A binder for this site has to cover exposed hydrophobic side chains while accommodating the arginines and lysines right beside them. The target is a thermonuclease family protein from Desulfovibrionaceae, possibly a single domain of it. All structures and binding effects here are inferred by computation, not observed.

Target sequence: MDAVVMRIVDGDTIIVDIPDLPPVIGKNIGIRISGCDTPELHDKRPEMRTLAIQAKHFVTTLLQGRKIRLKNIKRGKYFRLIADVEVGESSLSTLLIDKGFARPYSGGKRNW

Starting minibinder: SLFEFILKSFIEALDDPENIVVDDDFDDILEDALSFLERLKEASESGENSEKYYKMYKKAKKFLKNALKLKKSQ

Modelled complex:
Amino acid sequence: MDAVVMRIVDGDTIIVDIPDLPPVIGKNIGIRISGCDTPELHDKRPEMRTLAIQAKHFVTTLLQGRKIRLKNIKRGKYFRLIADVEVGESSLSTLLIDKGFARPYSGGKRNW
Amino acid sequence: SLFEFILKSFIEALDDPENIVVDDDFDDILEDALSFLERLKEASESGENSEKYYKMYKKAKKFLKNALKLKKSQ
């Protein structure tokens, strides 16, 4: 499903518009990027906050104002969805993991 | 349909306010709920299913009221 990136929340969470859906559920929708986990921007540890900022900057530079493709859309936390995110022919979660900004994640306890 | 799946997911989140935890995610939950509330309000003002969306809008208002009350009690 095609989406337009509106805002980057952090390294593993973005806000998108999904034009093919009615605005009630297709506008300003939070997407959790499936398959990876980035450090939190509010982590108590300074080194983890730095890594979280770097991850967010990478995703912002890559995605801001661009079209992406969402696959395997699942229910997320509260009013967010979980999806695989593709940019061109690349998987965003794989790019984040390869750059060292994210660790593989499929649910459960988060370890940074 | 994908629309019905997503709408159901968001409505079910409104029905479980006792799972709200005032933690690092709380401000994000509030922001997302406010965004959904605004979209429900707009959908309720005209068009097909406006009454259905108005009922959902009222639920979202209650969810936000409860969430803010929990934050103040922290």
């Amino acid at each position: 499903m095609d989406a337009v990136v509106m805002r980057i929340v952090d390294g593993d969470t973005i806000i998108v518009d999904i034009p093919d859906l009615p605005p009630v559920i297709g506008k300003n929708i939070g997407i959790r990027i499936s398959g990876c986990d980035t450090p939190e921007l509010h982590d108590k540890r300074p080194e983890m906050r730095t890594l979280a900022i770097q991850a967010k900057h990478f995703v912002t530079t890559l995605l801001q104002g661009r079209k992406i493709r969402l696959k395997n859309i699942k229910r997320g936390k509260y009013f967010r969805l979980i999806a695989d995110v593709e940019v061109g022919e690349s998987s965003l979660s794989t790019l984040l993991i390869d750059k060292g900004f994210a660790r593989p994640y499929s649910g459960g306890k988060r370890n940074w | 349909s994908l629309f019905e799946f997503i709408l159901k997911s968001f409505i079910e989140a409104l029905d479980d306010p006792e799972n709200i935890v005032v933690d690092d995610d709380f401000d994000d939950i509030l922001e997302d709920a406010l965004s959904f509330l605004e979209r429900l309000k707009e959908a309720s003002e005209s068009g097909e299913n406006s009454e259905k969306y108005y009922k959902m809008y009222k639920k979202a208002k209650k969810f936000l009221k409860n969430a803010l009350k929990l934050k103040k009690s922290q």

The binder's first two helices, with help from a loop and the third helix, cover two greasy patches on the target, Val24/Ile25 and Tyr78/Phe79. Each variant is compared with the reference, meaning the best design so far. Substitutions are always in the binder.

N19G changes a loop asparagine that makes a backbone hydrogen bond to target Tyr78. The prediction is no change in binding. Glycine keeps the bond, so the side chain seems dispensable.

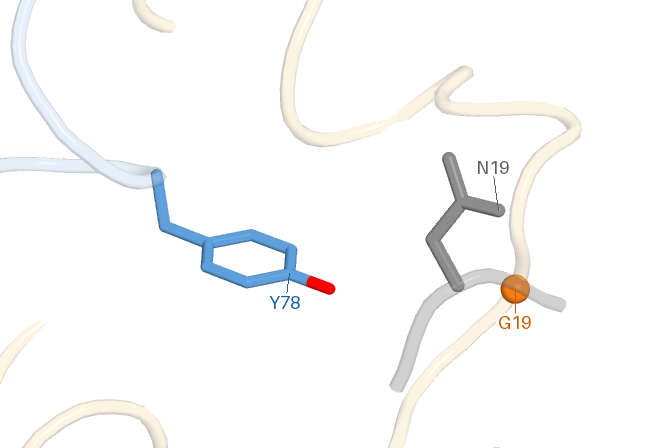
N19G near target Tyr78, with the old side chain in gray, the new residue in orange and the target in blue. In every panel, a dashed line is a polar contact in that particular model; the discussion ignores those that don't recur across predictions.

F3W/F10M changes two helix 1 residues: Phe3 lies against target Pro22, Val24 and Ile25, and Phe10 against target Ile25, Ile29, Phe79 and Leu81. The computed consequence is greatly weakened binding. Trp3 retains only Ile25, while Met10 just grazes Ile29 and Phe79. Losing the ring that bridges both patches is a plausible cause, though the tryptophan may share the blame.

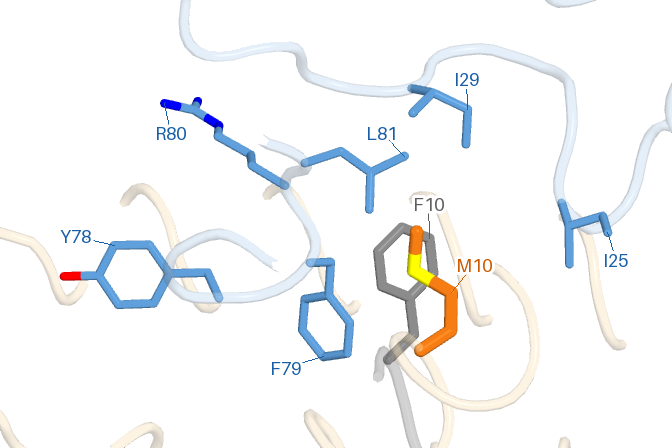
F10M with target Ile25, Ile29, Phe79 and Leu81.

F36L replaces a helix 2 ring that rests on target Phe79. Relative to the reference, it is predicted to bind better. Leucine keeps that contact, and binder Asp28 gains a salt bridge to target Arg80. The smaller side chain may let the helix settle more comfortably. F36L is carried forward.

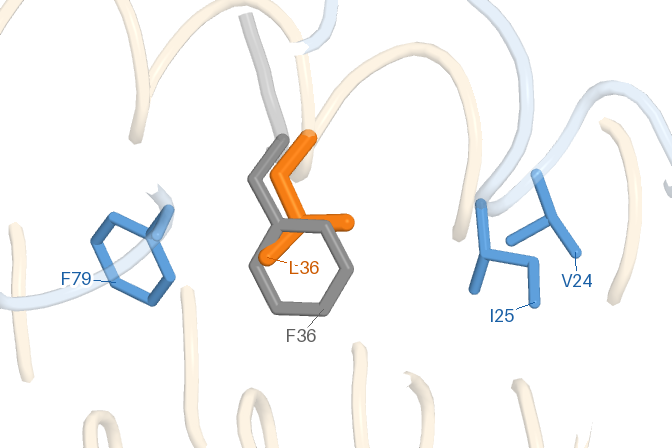
F36L with target Val24, Ile25 and Phe79.

S35A/R39G alters two polar residues in helix 2. Ser35 hydrogen-bonds to target Asn28, while Arg39 bonds to the target backbone at Pro23, Val24 and Lys27 and leans on the latter two. This variant looks like a far worse binder in the model. Ala35 makes no lasting contact, and Gly39 only brushes Val24. The missing hydrogen bonds probably matter, and glycine may also loosen the helix.

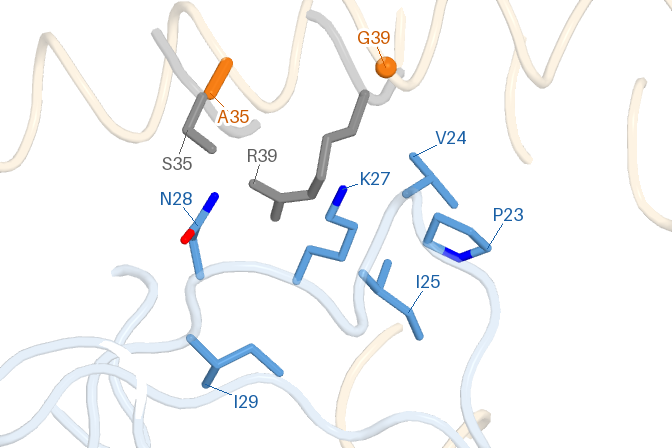
S35A/R39G with target Pro23, Val24, Lys27 and Asn28.

I20Y/F63I changes loop residue Ile20, which has a backbone hydrogen bond to target Tyr78, and Phe63 in helix 3, which touches target Tyr78 and Phe79. The result is a much worse predicted binder. Tyr20 only skims Phe79, Ile63 no longer reaches the target, and the backbone bonds from binder residues 19 and 20 disappear. Either substitution could be undermining the hold on this aromatic patch.

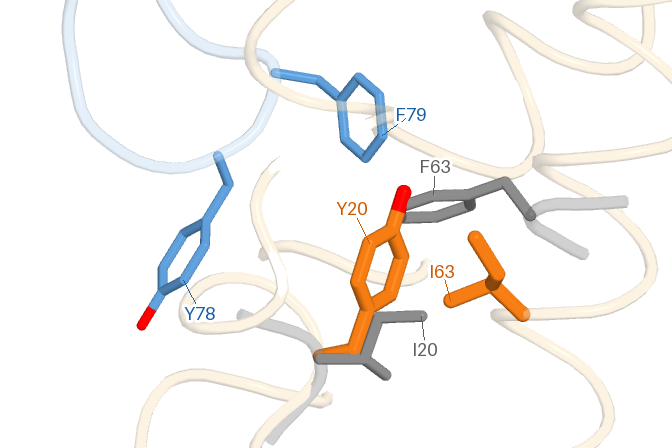
I20Y/F63I with target Tyr78 and Phe79.

R39D reverses the charge of the arginine that bonds to the target backbone at Pro23, Val24 and Lys27. Modelled binding is sharply weakened. Asp39 touches Val24 but makes none of those bonds, and binder Asp32 and Ser35 lose their polar contacts too. Arginine offers long reach and hydrogen-bond donors suited to backbone carbonyls. Neither aspartate nor glycine does, which could explain both results.

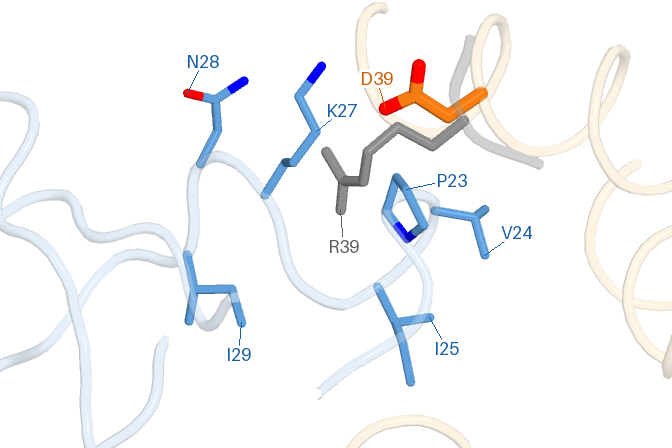
R39D with target Pro23, Val24 and Lys27.

L40I swaps a leucine touching target Val24 for its isomer. It is expected to bind worse than the reference. Ile40 still touches Val24, so the contacts say little, but branching at the beta carbon may suit this helix less well.

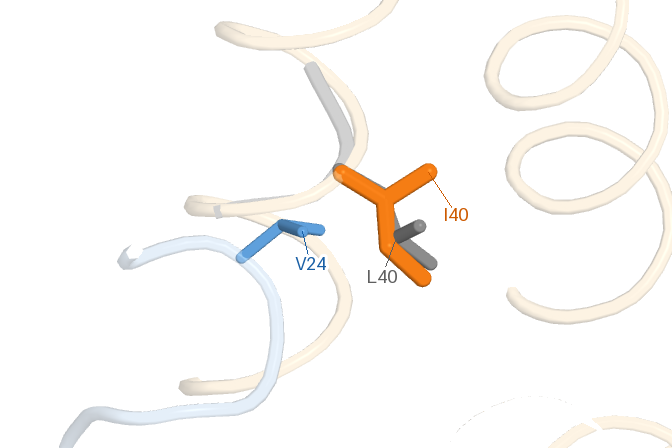
L40I beside target Val24.

A13L/Y53V changes Ala13, tucked against target Tyr78 and Phe79, and Tyr53, which reaches target Val24 from helix 3. The model makes this a far worse binder. Leu13 keeps both partners, but binder Phe63 loses Tyr78, and Val53 falls short of the target. Crowding at one patch and a gap at the other are both possible causes.

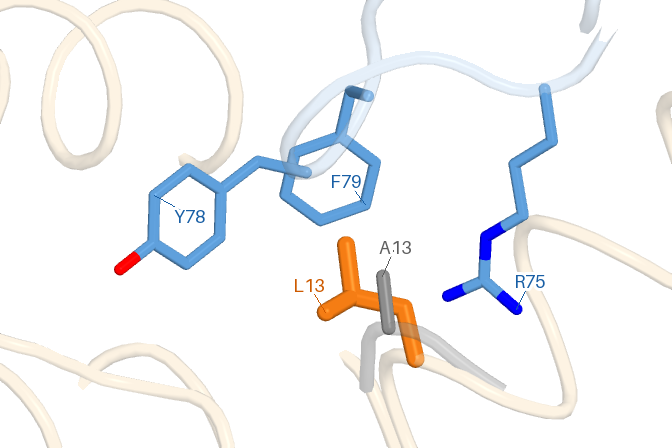
A13L with target Arg75, Tyr78 and Phe79.

F3M replaces the ring that now touches target Pro22 and Ile25. Predicted binding is about the same. Methionine reaches both, suggesting that a flexible hydrophobe can do this job.

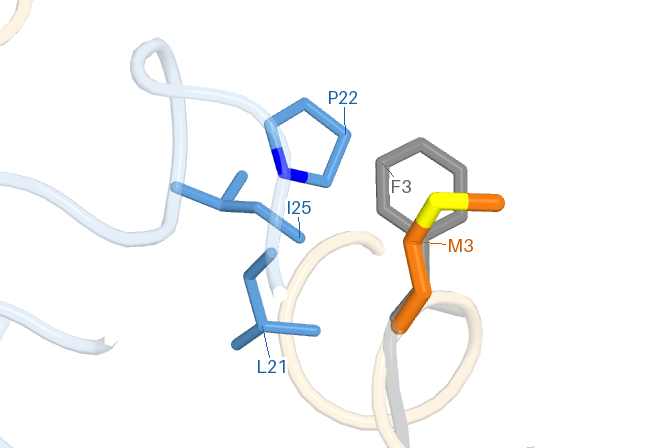
F3M with target Leu21, Pro22 and Ile25.

S9Q/D32E lengthens two side chains. Ser9 touches and hydrogen-bonds to target Arg75, while Asp32 touches target Phe79 and pairs with target Arg80. The computed consequence is stronger binding. Gln9 stays against Arg75 and bonds to the target backbone at Gly76, Tyr78 and Arg80. Glu32 keeps the salt bridge and lies along target Ile15 and Arg80. Extra reach may help at either position, and both substitutions enter the reference.

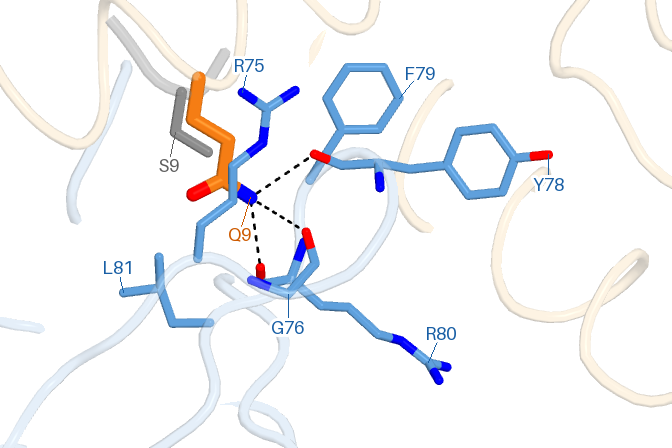
S9Q with target Arg75, Gly76, Tyr78 and Arg80.

D16N neutralizes a loop aspartate that has no persistent contact with the target. The model favors it over the reference. Asn16 makes no such contact either, and binder Asn19 loses its backbone bond to target Tyr78, so the interface does not explain the gain. D16N is kept.

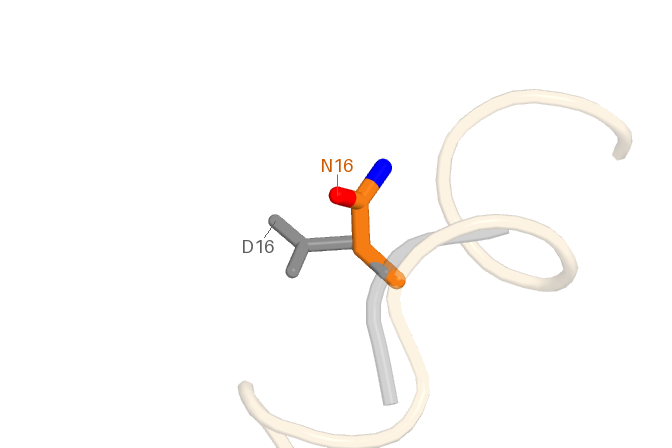
D16N, with no target residue near enough to be drawn.

L7V/Q9R changes Leu7, which touches target Ile25, and Gln9, with its bonds to the target backbone. This variant looks like a much worse binder by prediction. Val7 still meets Ile25, and Arg9 lies against target Arg75 without the backbone bonds. A positive charge near target Arg75 and Arg80 may be costly, although valine's weak helix preference could contribute.

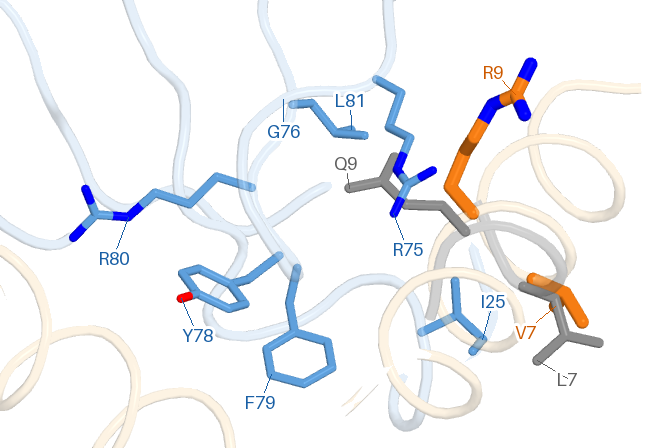
L7V/Q9R with target Ile25, Arg75, Gly76, Tyr78 and Arg80.

Q9M replaces that same backbone-bonding glutamine on its own. The prediction is essentially unchanged binding. Methionine gives up the hydrogen bonds but nestles against target Arg75, Phe79, Arg80 and Leu81. Nonpolar contact apparently compensates, so lost bonds alone are unlikely to explain the previous result. Gln9 stays in the reference.

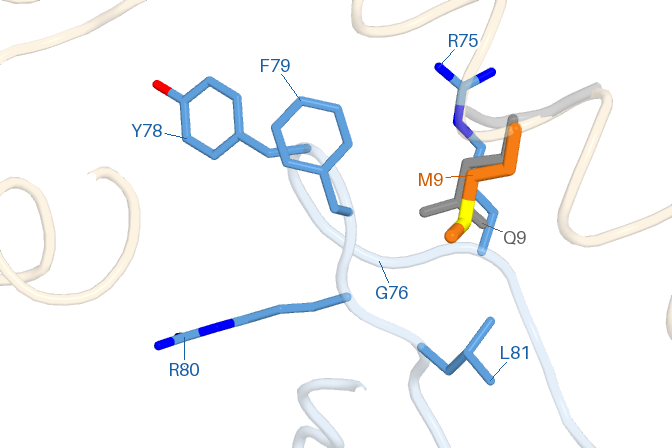
Q9M with target Arg75, Phe79, Arg80 and Leu81.

E32Q removes the charge from the glutamate that touches target Ile15 and pairs with target Arg80. Computed binding weakens. Gln32 instead bonds to the backbone of target Asn28 and touches target Phe79, while binder Asp25 picks up a salt bridge to Arg80. Since glutamine and glutamate are similar in size, the charge at this position seems to matter.

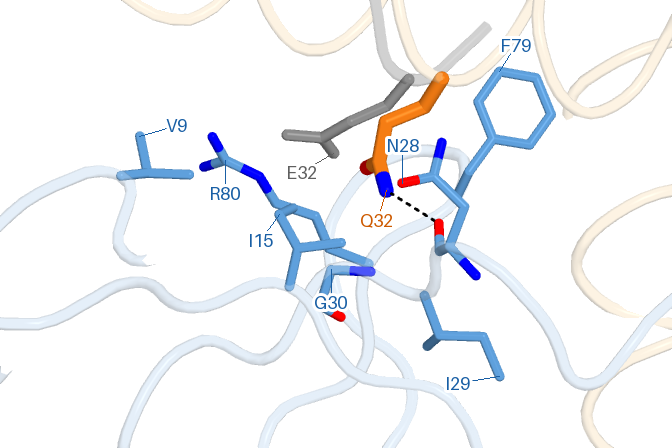
E32Q with target Ile15, Asn28, Phe79 and Arg80.

L36V shortens the leucine resting on target Phe79. Relative to the reference, it is predicted to bind worse. Valine still touches Phe79, but binder Phe10 loses target Ile29 and binder Asp28 loses target Val9. With both phenylalanine and valine faring worse, leucine's intermediate size and good helix preference appear to fit best.

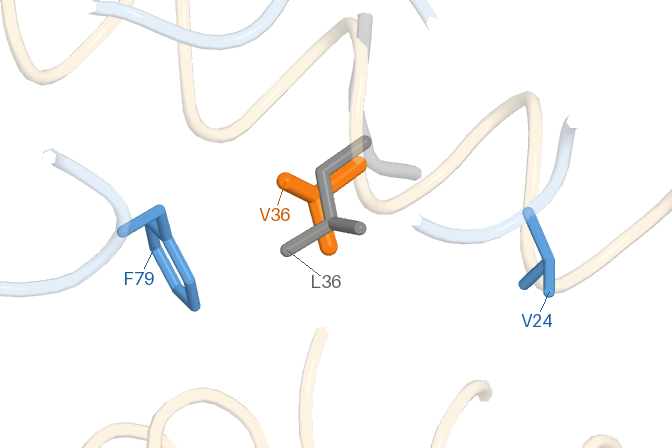
L36V with target Val24 and Phe79.

E12D/D24P changes Glu12, which lies along target Arg75 and pairs with it, and loop residue Asp24, which sits near the like charge of target Glu40. In the model it looks neither better nor worse. Asp12 keeps the salt bridge with less side-chain contact, and Pro24 sheds the charge while grazing target His42. Binder Asp25 gains a salt bridge to target Arg80 but comes close to target Asp10. These effects may cancel, and the reference stands.

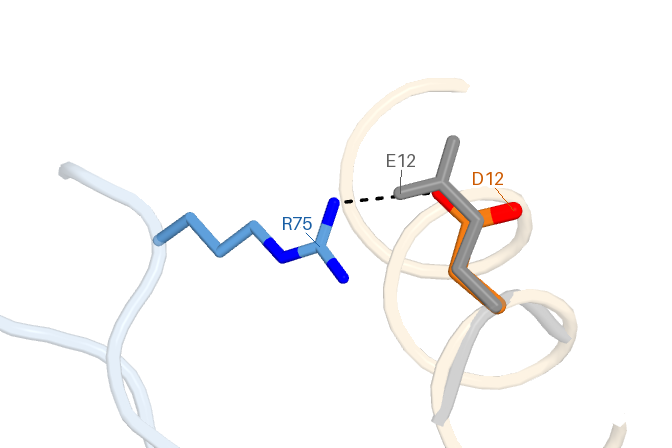
E12D beside target Arg75.

The best design overall is S9Q/D16N/D32E/F36L. It is predicted to bind far better than the starting minibinder, with a confidently modelled interface.

Final sequence: SLFEFILKQFIEALDNPENIVVDDDFDDILEEALSLLERLKEASESGENSEKYYKMYKKAKKFLKNALKLKKSQ

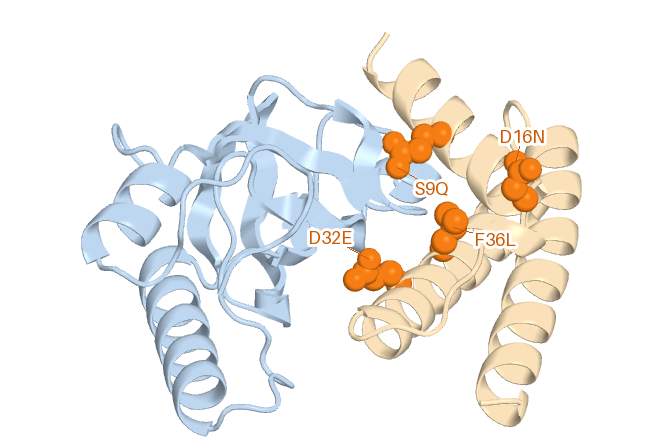
The final complex, with the target in pale blue, the binder in pale orange and side chains that differ from the start as orange spheres.

For this target, the predictions favor a closely fitted hydrophobic face. On the binder, that means leucine at 36 against target Phe79, leucine at 40 against target Val24, and phenylalanine or methionine at 3. Binder Phe10, Ala13, Tyr53 and Phe63 also look worth preserving, although each was changed only alongside another residue.

Around that face, the predictions favor binder Arg39 for bonding to the target backbone, glutamate at 32 for target Arg80, and a long uncharged side chain, glutamine or methionine, at 9. Asparagine is preferred to aspartate at 16 for unclear reasons. They argue against removing or reversing the charge at 39, neutralizing 32, placing beta-branched residues at 36 or 40 and, less certainly, putting arginine at 9.